Student: The target is a polymer-forming cytoskeletal protein from Streptomyces.

Its sequence: MVETNGVHHLLVTVGEHHKLSGMAPKGIRVVSGGHLDLRGVAGRVTVEEGATARIHGMVTGGLYNMGGDVEVYGMVHDGVHDLGETTSRIAPGAVIS

The starting antibody Fv, numbered sequentially along each chain: VH: QVQLQESGPGLVKPSQTLSLTCSFSGFSLSDIYFKAGWIRQPSGKGLEWLAYIFGNGRANYNPSLKSRLTISKDTSKNQVSLKITSVTAADTAVYFCARIDTSFFDYWGQGTLVTVSS VL: DIQMTQSTSSLSASVGDRVTITCRASQRIGGLLAWYQQKPGKAVKLLIYYAALLESGVPSRFSGSGSGTDYTLTISSLQQEDFATYFCQQSYLNTYTFGQGTKLEIK

The two are predicted to dock like this:
Amino acid sequence: MVETNGVHHLLVTVGEHHKLSGMAPKGIRVVSGGHLDLRGVAGRVTVEEGATARIHGMVTGGLYNMGGDVEVYGMVHDGVHDLGETTSRIAPGAVIS
Amino acid sequence: QVQLQESGPGLVKPSQTLSLTCSFSGFSLSDIYFKAGWIRQPSGKGLEWLAYIFGNGRANYNPSLKSRLTISKDTSKNQVSLKITSVTAADTAVYFCARIDTSFFDYWGQGTLVTVSS
Amino acid sequence: DIQMTQSTSSLSASVGDRVTITCRASQRIGGLLAWYQQKPGKAVKLLIYYAALLESGVPSRFSGSGSGTDYTLTISSLQQEDFATYFCQQSYLNTYTFGQGTKLEIK
């Protein structure tokens, strides 16, 4: 388990279990085998096949599901884009704009 | 280096359609993650966001102006265009195009003045 | 509609002064706040994004802070080239609104 609460100044690649409570303004790429628990703020989030993302915080640059296991509980700006074979699950209290 | 340059008519008569073009370099809208948009500034006044467009062609508009605005792109020419219909003197402003990185305008053109006058 | 208010429209200061410019949102905006610098005849520059992050190439004398509805831009030691108009901008829920600007003038 990787846990971070600071500012990531470059694109973050998630290839394992990662709880992110800080900021990733340049975005996050969740690759196969990665499991993102987003509690903080990220720019663009991309979720590849074989990856998992749980969005409790905020995504400001769009969420791009390329075939992963995605659940959204928080807030996503610029839409949720299901571009692979899976559909992102949107919880009743989530805000998508 | 990211650069944007606005091109516009200078003078437009009331009730006509205002057309603007932004030519840019250093990034491409063929990457569906980038956005570009338009902001205007009337003389001595603040900035007003007008619209932006994604690389996939999806557009968002300022709700107060949406009925008069059309944003479009030509990805092969690295251009974004804006049309404003039924212009009045209130549309006189400097018009800027800008790149949007996530939620913020990180590179701006220098602006082009458009005057609406009979 | 989220209104952004910069309560001071014009501010006079001298080179070397510490200057603080404030911006208030009509509701909470989650830190989705940027600061821009505008000089006549020049392209607008992004200074600060996400309320507190310094854009690449911006001098370290610029800093941003704030949360909720109240945000500030600080210039720790004013330089001659810093005389300009400064705008805040929010981007919450894909709505973009700007403050009306604060013009920073030489005293």

Tutor: All structures and binding changes here are a model's predictions for each variant, not measurements.

Student: If VL G31Y is the first replacement, does binding suffer?

Tutor: Yes, predicted binding suffers. The glycine in CDR-L1 has no steady contact with the target. Tyrosine reaches target M23, but VL Y50 loses its own contact with that methionine, so the new ring may simply displace a better partner. We keep the starting design.

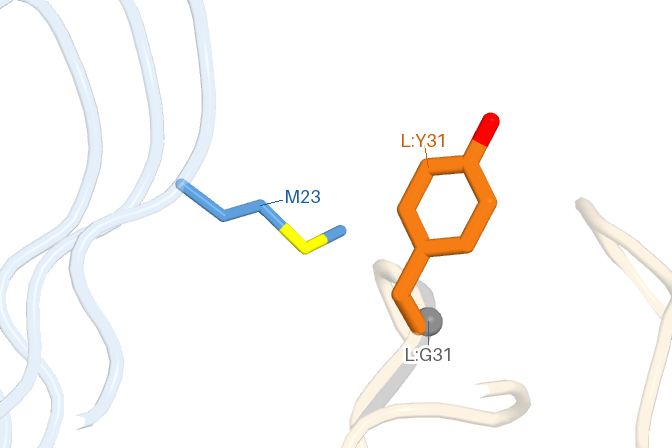
VL G31Y beside target M23, with the old residue in gray, the new one in orange and the target in blue. Throughout, dashed lines are the polar contacts of just the one model drawn; the description keeps to bonds found in a majority of the models.

Student: Which label fits VH T102Y + VL Y49L: beneficial, detrimental or neutral?

Tutor: Strongly detrimental, in the prediction. VH T102 in CDR-H3 rests against target G61, and VL Y49, a framework residue, against target P25. With both replaced, the model cannot place the antibody reliably. Tyrosine may be too bulky so near the target's backbone, though either replacement could be responsible.

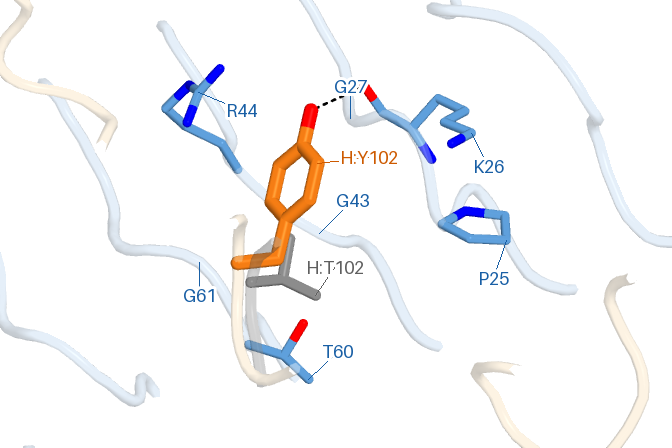
VH T102Y with target P25, K26, G43, R44, T60 and G61.

Student: Is VL Y49R harmful or helpful?

Tutor: Helpful, the model suggests, and it gives the best design so far. Arginine gives up the contact with target P25 and finds no steady partner. Elsewhere, VH S103 gains a hydrogen bond to target H77, while VH D101 loses its salt bridge to target K26 and VL L32 leaves target T60. That mixed exchange does not clearly explain the gain.

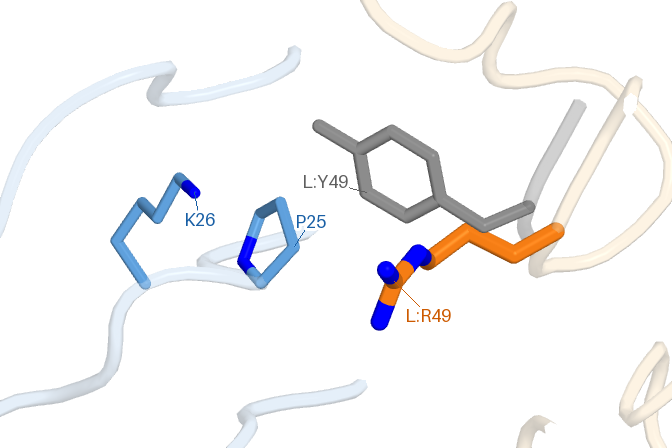
VL Y49R near target P25 and K26.

Student: With VL R49 carried forward, is VL N94S an upgrade?

Tutor: No, it's a large predicted downgrade. The asparagine in CDR-L3 lies against target H77 and hydrogen-bonds to target D78. With serine, no dependable binding arrangement emerges. In this background, the shorter side chain may hold that loop less well.

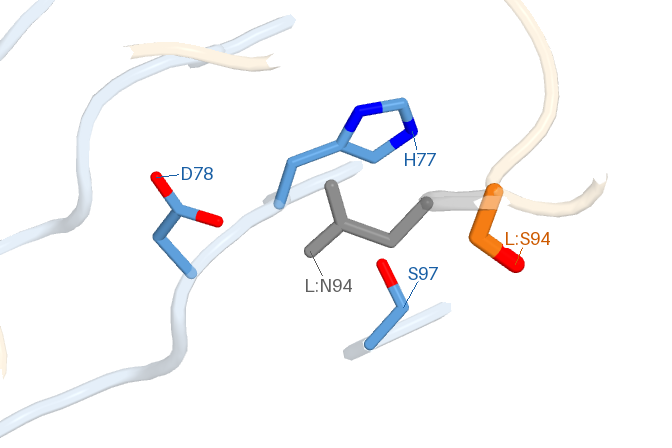
VL N94S with target H77, D78 and S97.

Student: Would binding suffer with VH K35R + VL Y50R?

Tutor: Yes, it is expected to suffer badly. VH K35 in CDR-H1 forms a salt bridge with target D78. VL Y50 in CDR-L2 touches target M23, P25 and V41 and hydrogen-bonds to target T60. The variant's placement is uncertain. Arginine preserves the charge at VH 35 but changes the shape, and it probably suits the largely nonpolar patch at VL 50 poorly. The two effects cannot be separated.

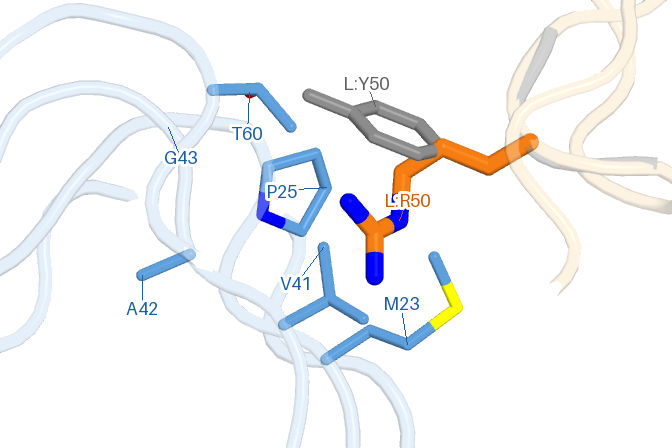
VL Y50R, overlaid on the earlier design's pose, with target M23, P25, V41 and T60.

Student: Is VL L93H + VL N94Q beneficial, detrimental or neutral?

Tutor: Detrimental, as modelled. Leucine contacts target M75 and V95, and its backbone bonds to target H77, which histidine only grazes. Glutamine leans on target S97 but lacks asparagine's bond to target D78. VL S91 and Y92 gain backbone bonds to target H77, apparently too little compensation for the lost nonpolar and polar contacts.

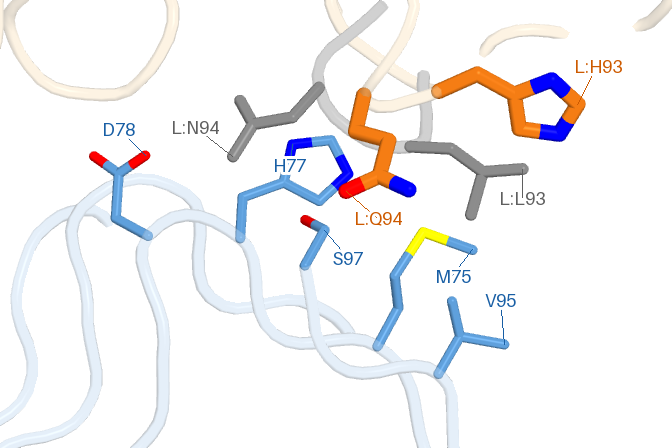
VL L93H + VL N94Q with target M75, H77, D78, V95 and S97.

Student: Does VL Y92F + VL N94S harm or help?

Tutor: It harms predicted binding greatly. VL Y92 in CDR-L3 sits against target M75, and phenylalanine keeps the ring without its hydroxyl. The model settles on no clear complex, just as with serine alone, so this step says little about the hydroxyl itself.

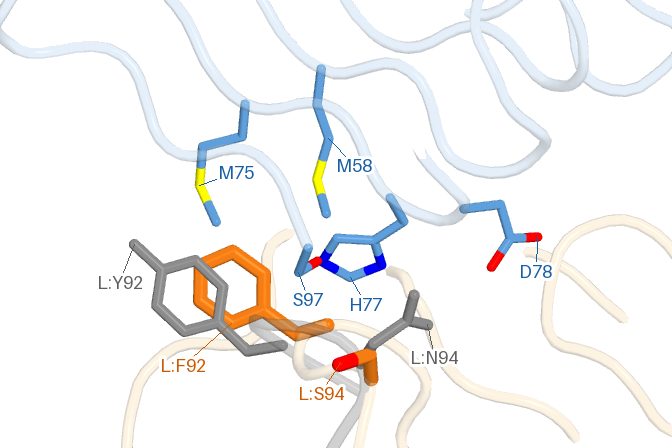
VL Y92F + VL N94S with target M58, M75, H77, D78 and S97.

Student: Is VL Y50I + VL L53I an upgrade over the best design so far?

Tutor: No, the prediction is a steep downgrade. These CDR-L2 residues share target P25, and the leucine also touches target V7. The new contacts cannot be read with confidence. Isoleucine cannot supply tyrosine's hydrogen bond to target T60, and it branches nearer the backbone than leucine. Being hydrophobic seems insufficient for this pair.

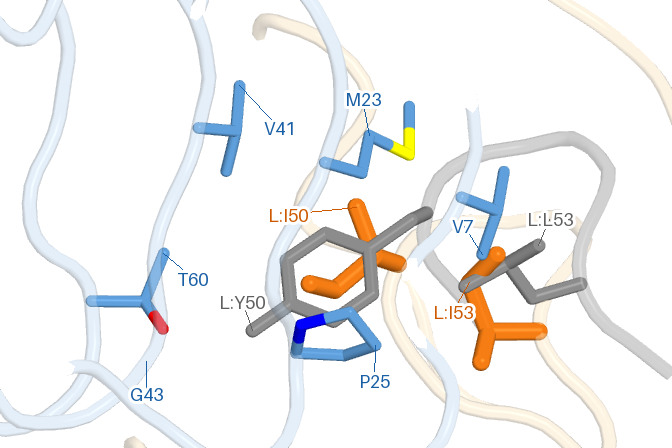
VL Y50I + VL L53I with target V7, M23, P25, V41 and T60.

Student: If VH Y33F + VH F54W is made, does binding suffer?

Tutor: Yes, computed binding drops sharply. VH Y33 in CDR-H1 lies along target R44, and VH F54 in CDR-H2 against target D78. Both remain aromatic, yet the antibody no longer docks convincingly. The missing hydroxyl, the larger ring or both could be the cause.

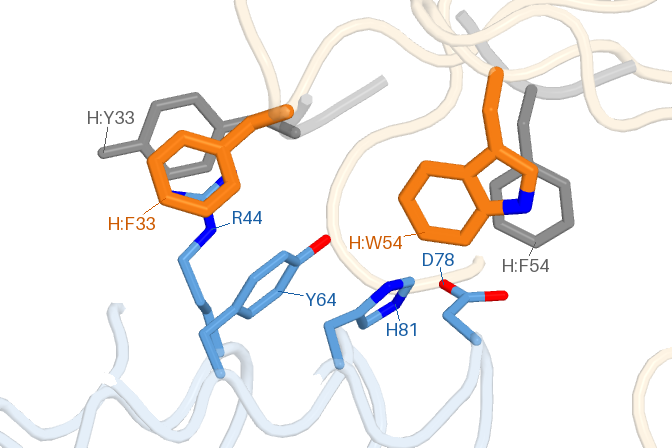
VH Y33F + VH F54W with target R44, Y64, D78 and H81.

Student: How would you label VH R58E + VL L53F?

Tutor: Very detrimental, by the model's estimate. The arginine in CDR-H2 brushes target D78, G79 and S97, whereas glutamate has no steady contact and may be repelled by that aspartate. Phenylalanine retains target V7 and P25 and adds target H9 and K26, but VL R49 now sits close to that lysine, positive against positive. VH S103 also loses its bond to target H77, and VL L93 leaves target M75. Broader contact at one position need not improve the whole interface.

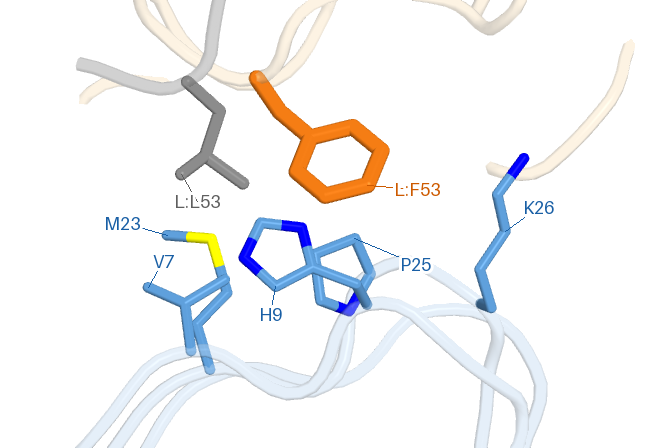
VL L53F with target V7, H9, M23, P25 and K26.

Student: Is VH S103A harmful or helpful?

Tutor: Very harmful, according to the prediction. This CDR-H3 serine hydrogen-bonds to target H77 and the backbone of target T60. Alanine has no hydroxyl and keeps neither bond. The antibody shifts, and packing is lost between VL Y50 and target T60 and between VL L93 and target M75. The hydroxyl appears to help position this design.

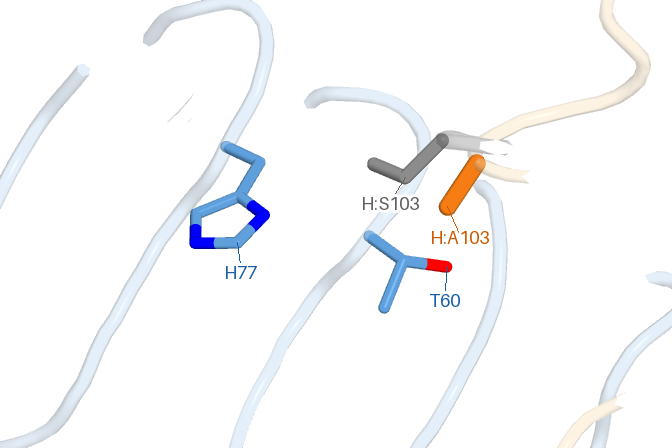
VH S103A with target T60 and H77.

Student: Is VL Y92W + VL N94S an upgrade?

Tutor: Yes, it's a predicted upgrade and becomes the best design so far. Tyrosine touches target M75, while tryptophan spans target M58 and M75; flexible methionines fit well against a broad ring. Serine gives up asparagine's packing against target H77 but hydrogen-bonds to target D78 and S97. VH Y33 also gains a bond to target T46.

The same serine fares badly with tyrosine or phenylalanine at VL 92, so tryptophan makes the difference among those variants, perhaps by seating the loop where serine can reach its partners. Whether serine itself improves on asparagine remains open.

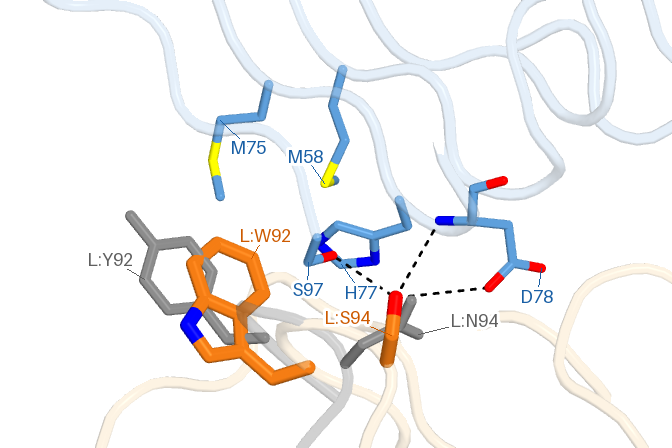
VL Y92W + VL N94S with target M58, M75, H77, D78 and S97.

Student: With that pair carried forward, would VH R58Y make binding suffer?

Tutor: Yes, severely, in the model. Arginine now hydrogen-bonds to the backbone of target D78, and the tyrosine variant has no trustworthy placement. A long, flexible, positive side chain probably suits the surroundings of that aspartate better than a rigid, neutral ring.

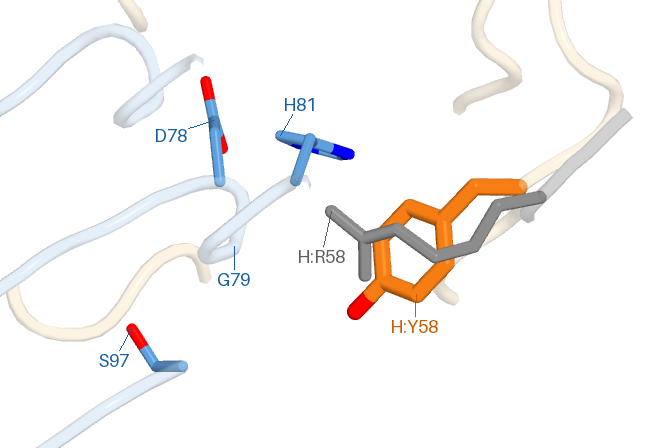
VH R58Y with target D78, G79, H81 and S97.

Student: Choose a label for VH T102V + VL S94G: beneficial, detrimental or neutral.

Tutor: Neutral, as computed, so neither replacement is kept. Valine is about threonine's size and stays against target G61, trading target G43 for T60. Glycine loses serine's hydrogen bonds and only skims target H77 and S97, while VL W92 gains contact with that histidine. Gains and losses may cancel, or those bonds may matter little here.

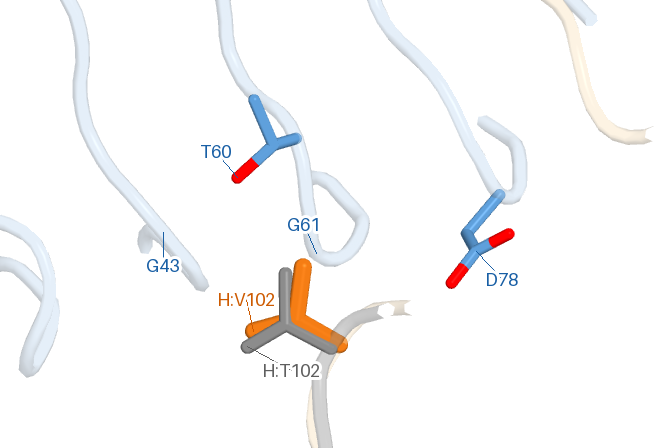
VH T102V with target G43, T60, G61 and D78.

Student: Is VH F54K harmful or helpful?

Tutor: Harmful, by a wide predicted margin. Phenylalanine rests against target D78, and although lysine could in principle pair with that acid, the model finds no convincing complex. VH K35 and R58 already engage the aspartate, so another positive charge may be less useful than a nonpolar surface.

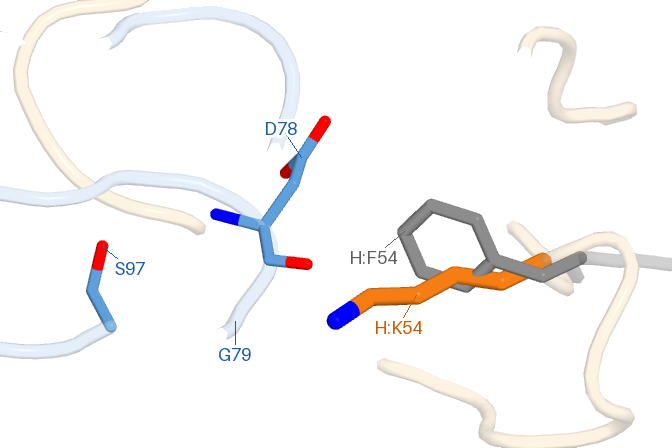
VH F54K, overlaid on the earlier design's pose, with target D78, G79 and S97.

Student: Is VH S103A + VL W92F an upgrade over the best design so far?

Tutor: No, a major downgrade is expected, and the new contacts are too uncertain to describe. Phenylalanine offers less surface than tryptophan for spanning target M58 and M75. VH S103 has no steady target contact at this point, but replacing it is costly in an earlier step, so either change could contribute.

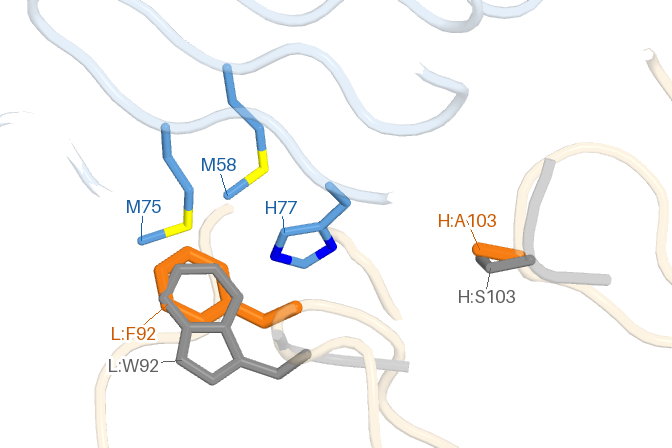
VH S103A + VL W92F with target M58, M75 and H77.

Student: If VH F54L + VL R49Y is made, does binding suffer?

Tutor: No, predicted binding improves, and both replacements are kept. Leucine preserves phenylalanine's contact with target D78, and VH Y52 now presses against that residue too. The restored VL Y49 hydrogen-bonds to target K26, where arginine has no steady partner. Arginine ranks above tyrosine in the starting background, so either that preference depends on context or leucine supplies the gain.

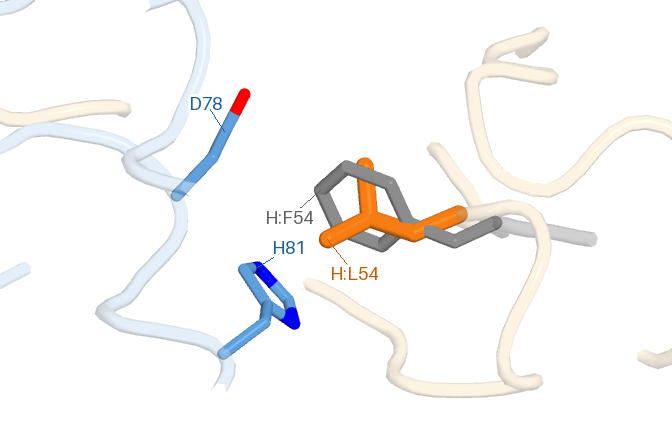
VH F54L with target D78 and H81.

Student: Which design ranks best overall?

Tutor: The one from that step, which differs from the start by VH F54L + VL Y92W + VL N94S. Its predicted binding is far better than the start's, and its interface is modelled with confidence.

Its sequence: VH: QVQLQESGPGLVKPSQTLSLTCSFSGFSLSDIYFKAGWIRQPSGKGLEWLAYILGNGRANYNPSLKSRLTISKDTSKNQVSLKITSVTAADTAVYFCARIDTSFFDYWGQGTLVTVSS VL: DIQMTQSTSSLSASVGDRVTITCRASQRIGGLLAWYQQKPGKAVKLLIYYAALLESGVPSRFSGSGSGTDYTLTISSLQQEDFATYFCQQSWLSTYTFGQGTKLEIK

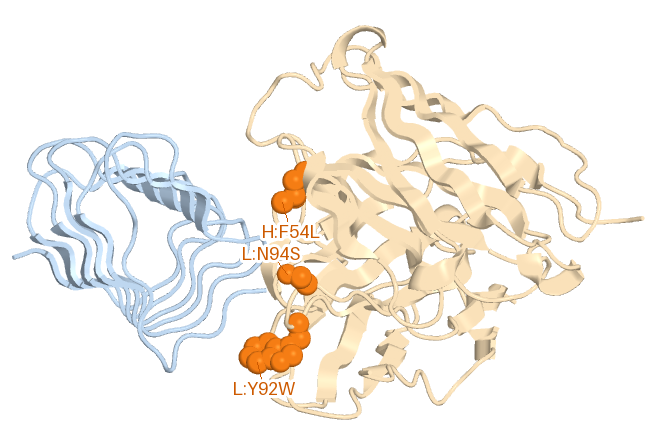
The final complex, with the target in pale blue, the binder in pale orange and the side chains that differ from the start as orange spheres.

Student: What does this target want from a binder?

Tutor: The predictions favor a broad aromatic ring at VL 92, with tryptophan covering target M58 and M75, and leucine beside it at VL 93. Small residues at VL 94 do well only in variants that have this tryptophan. Around target D78, they favor positive VH K35 and R58, a hydrogen bond from VH Y52, and a nonpolar leucine or phenylalanine at VH 54.

They also favor keeping VL Y50 and L53 on the patch around target P25, VH Y33 against target R44 and Y64, and a compact threonine or valine at VH 102. Those preferences, like the ones for VH K35 and VL L93, rest on paired replacements. VH 103 is best left as serine, while VL 49 accepts tyrosine or arginine.

The predictions argue against lysine at VH 54 and tyrosine at VH 58 or VL 31, and, less directly, against an acid at VH 58 or bulk at VH 102.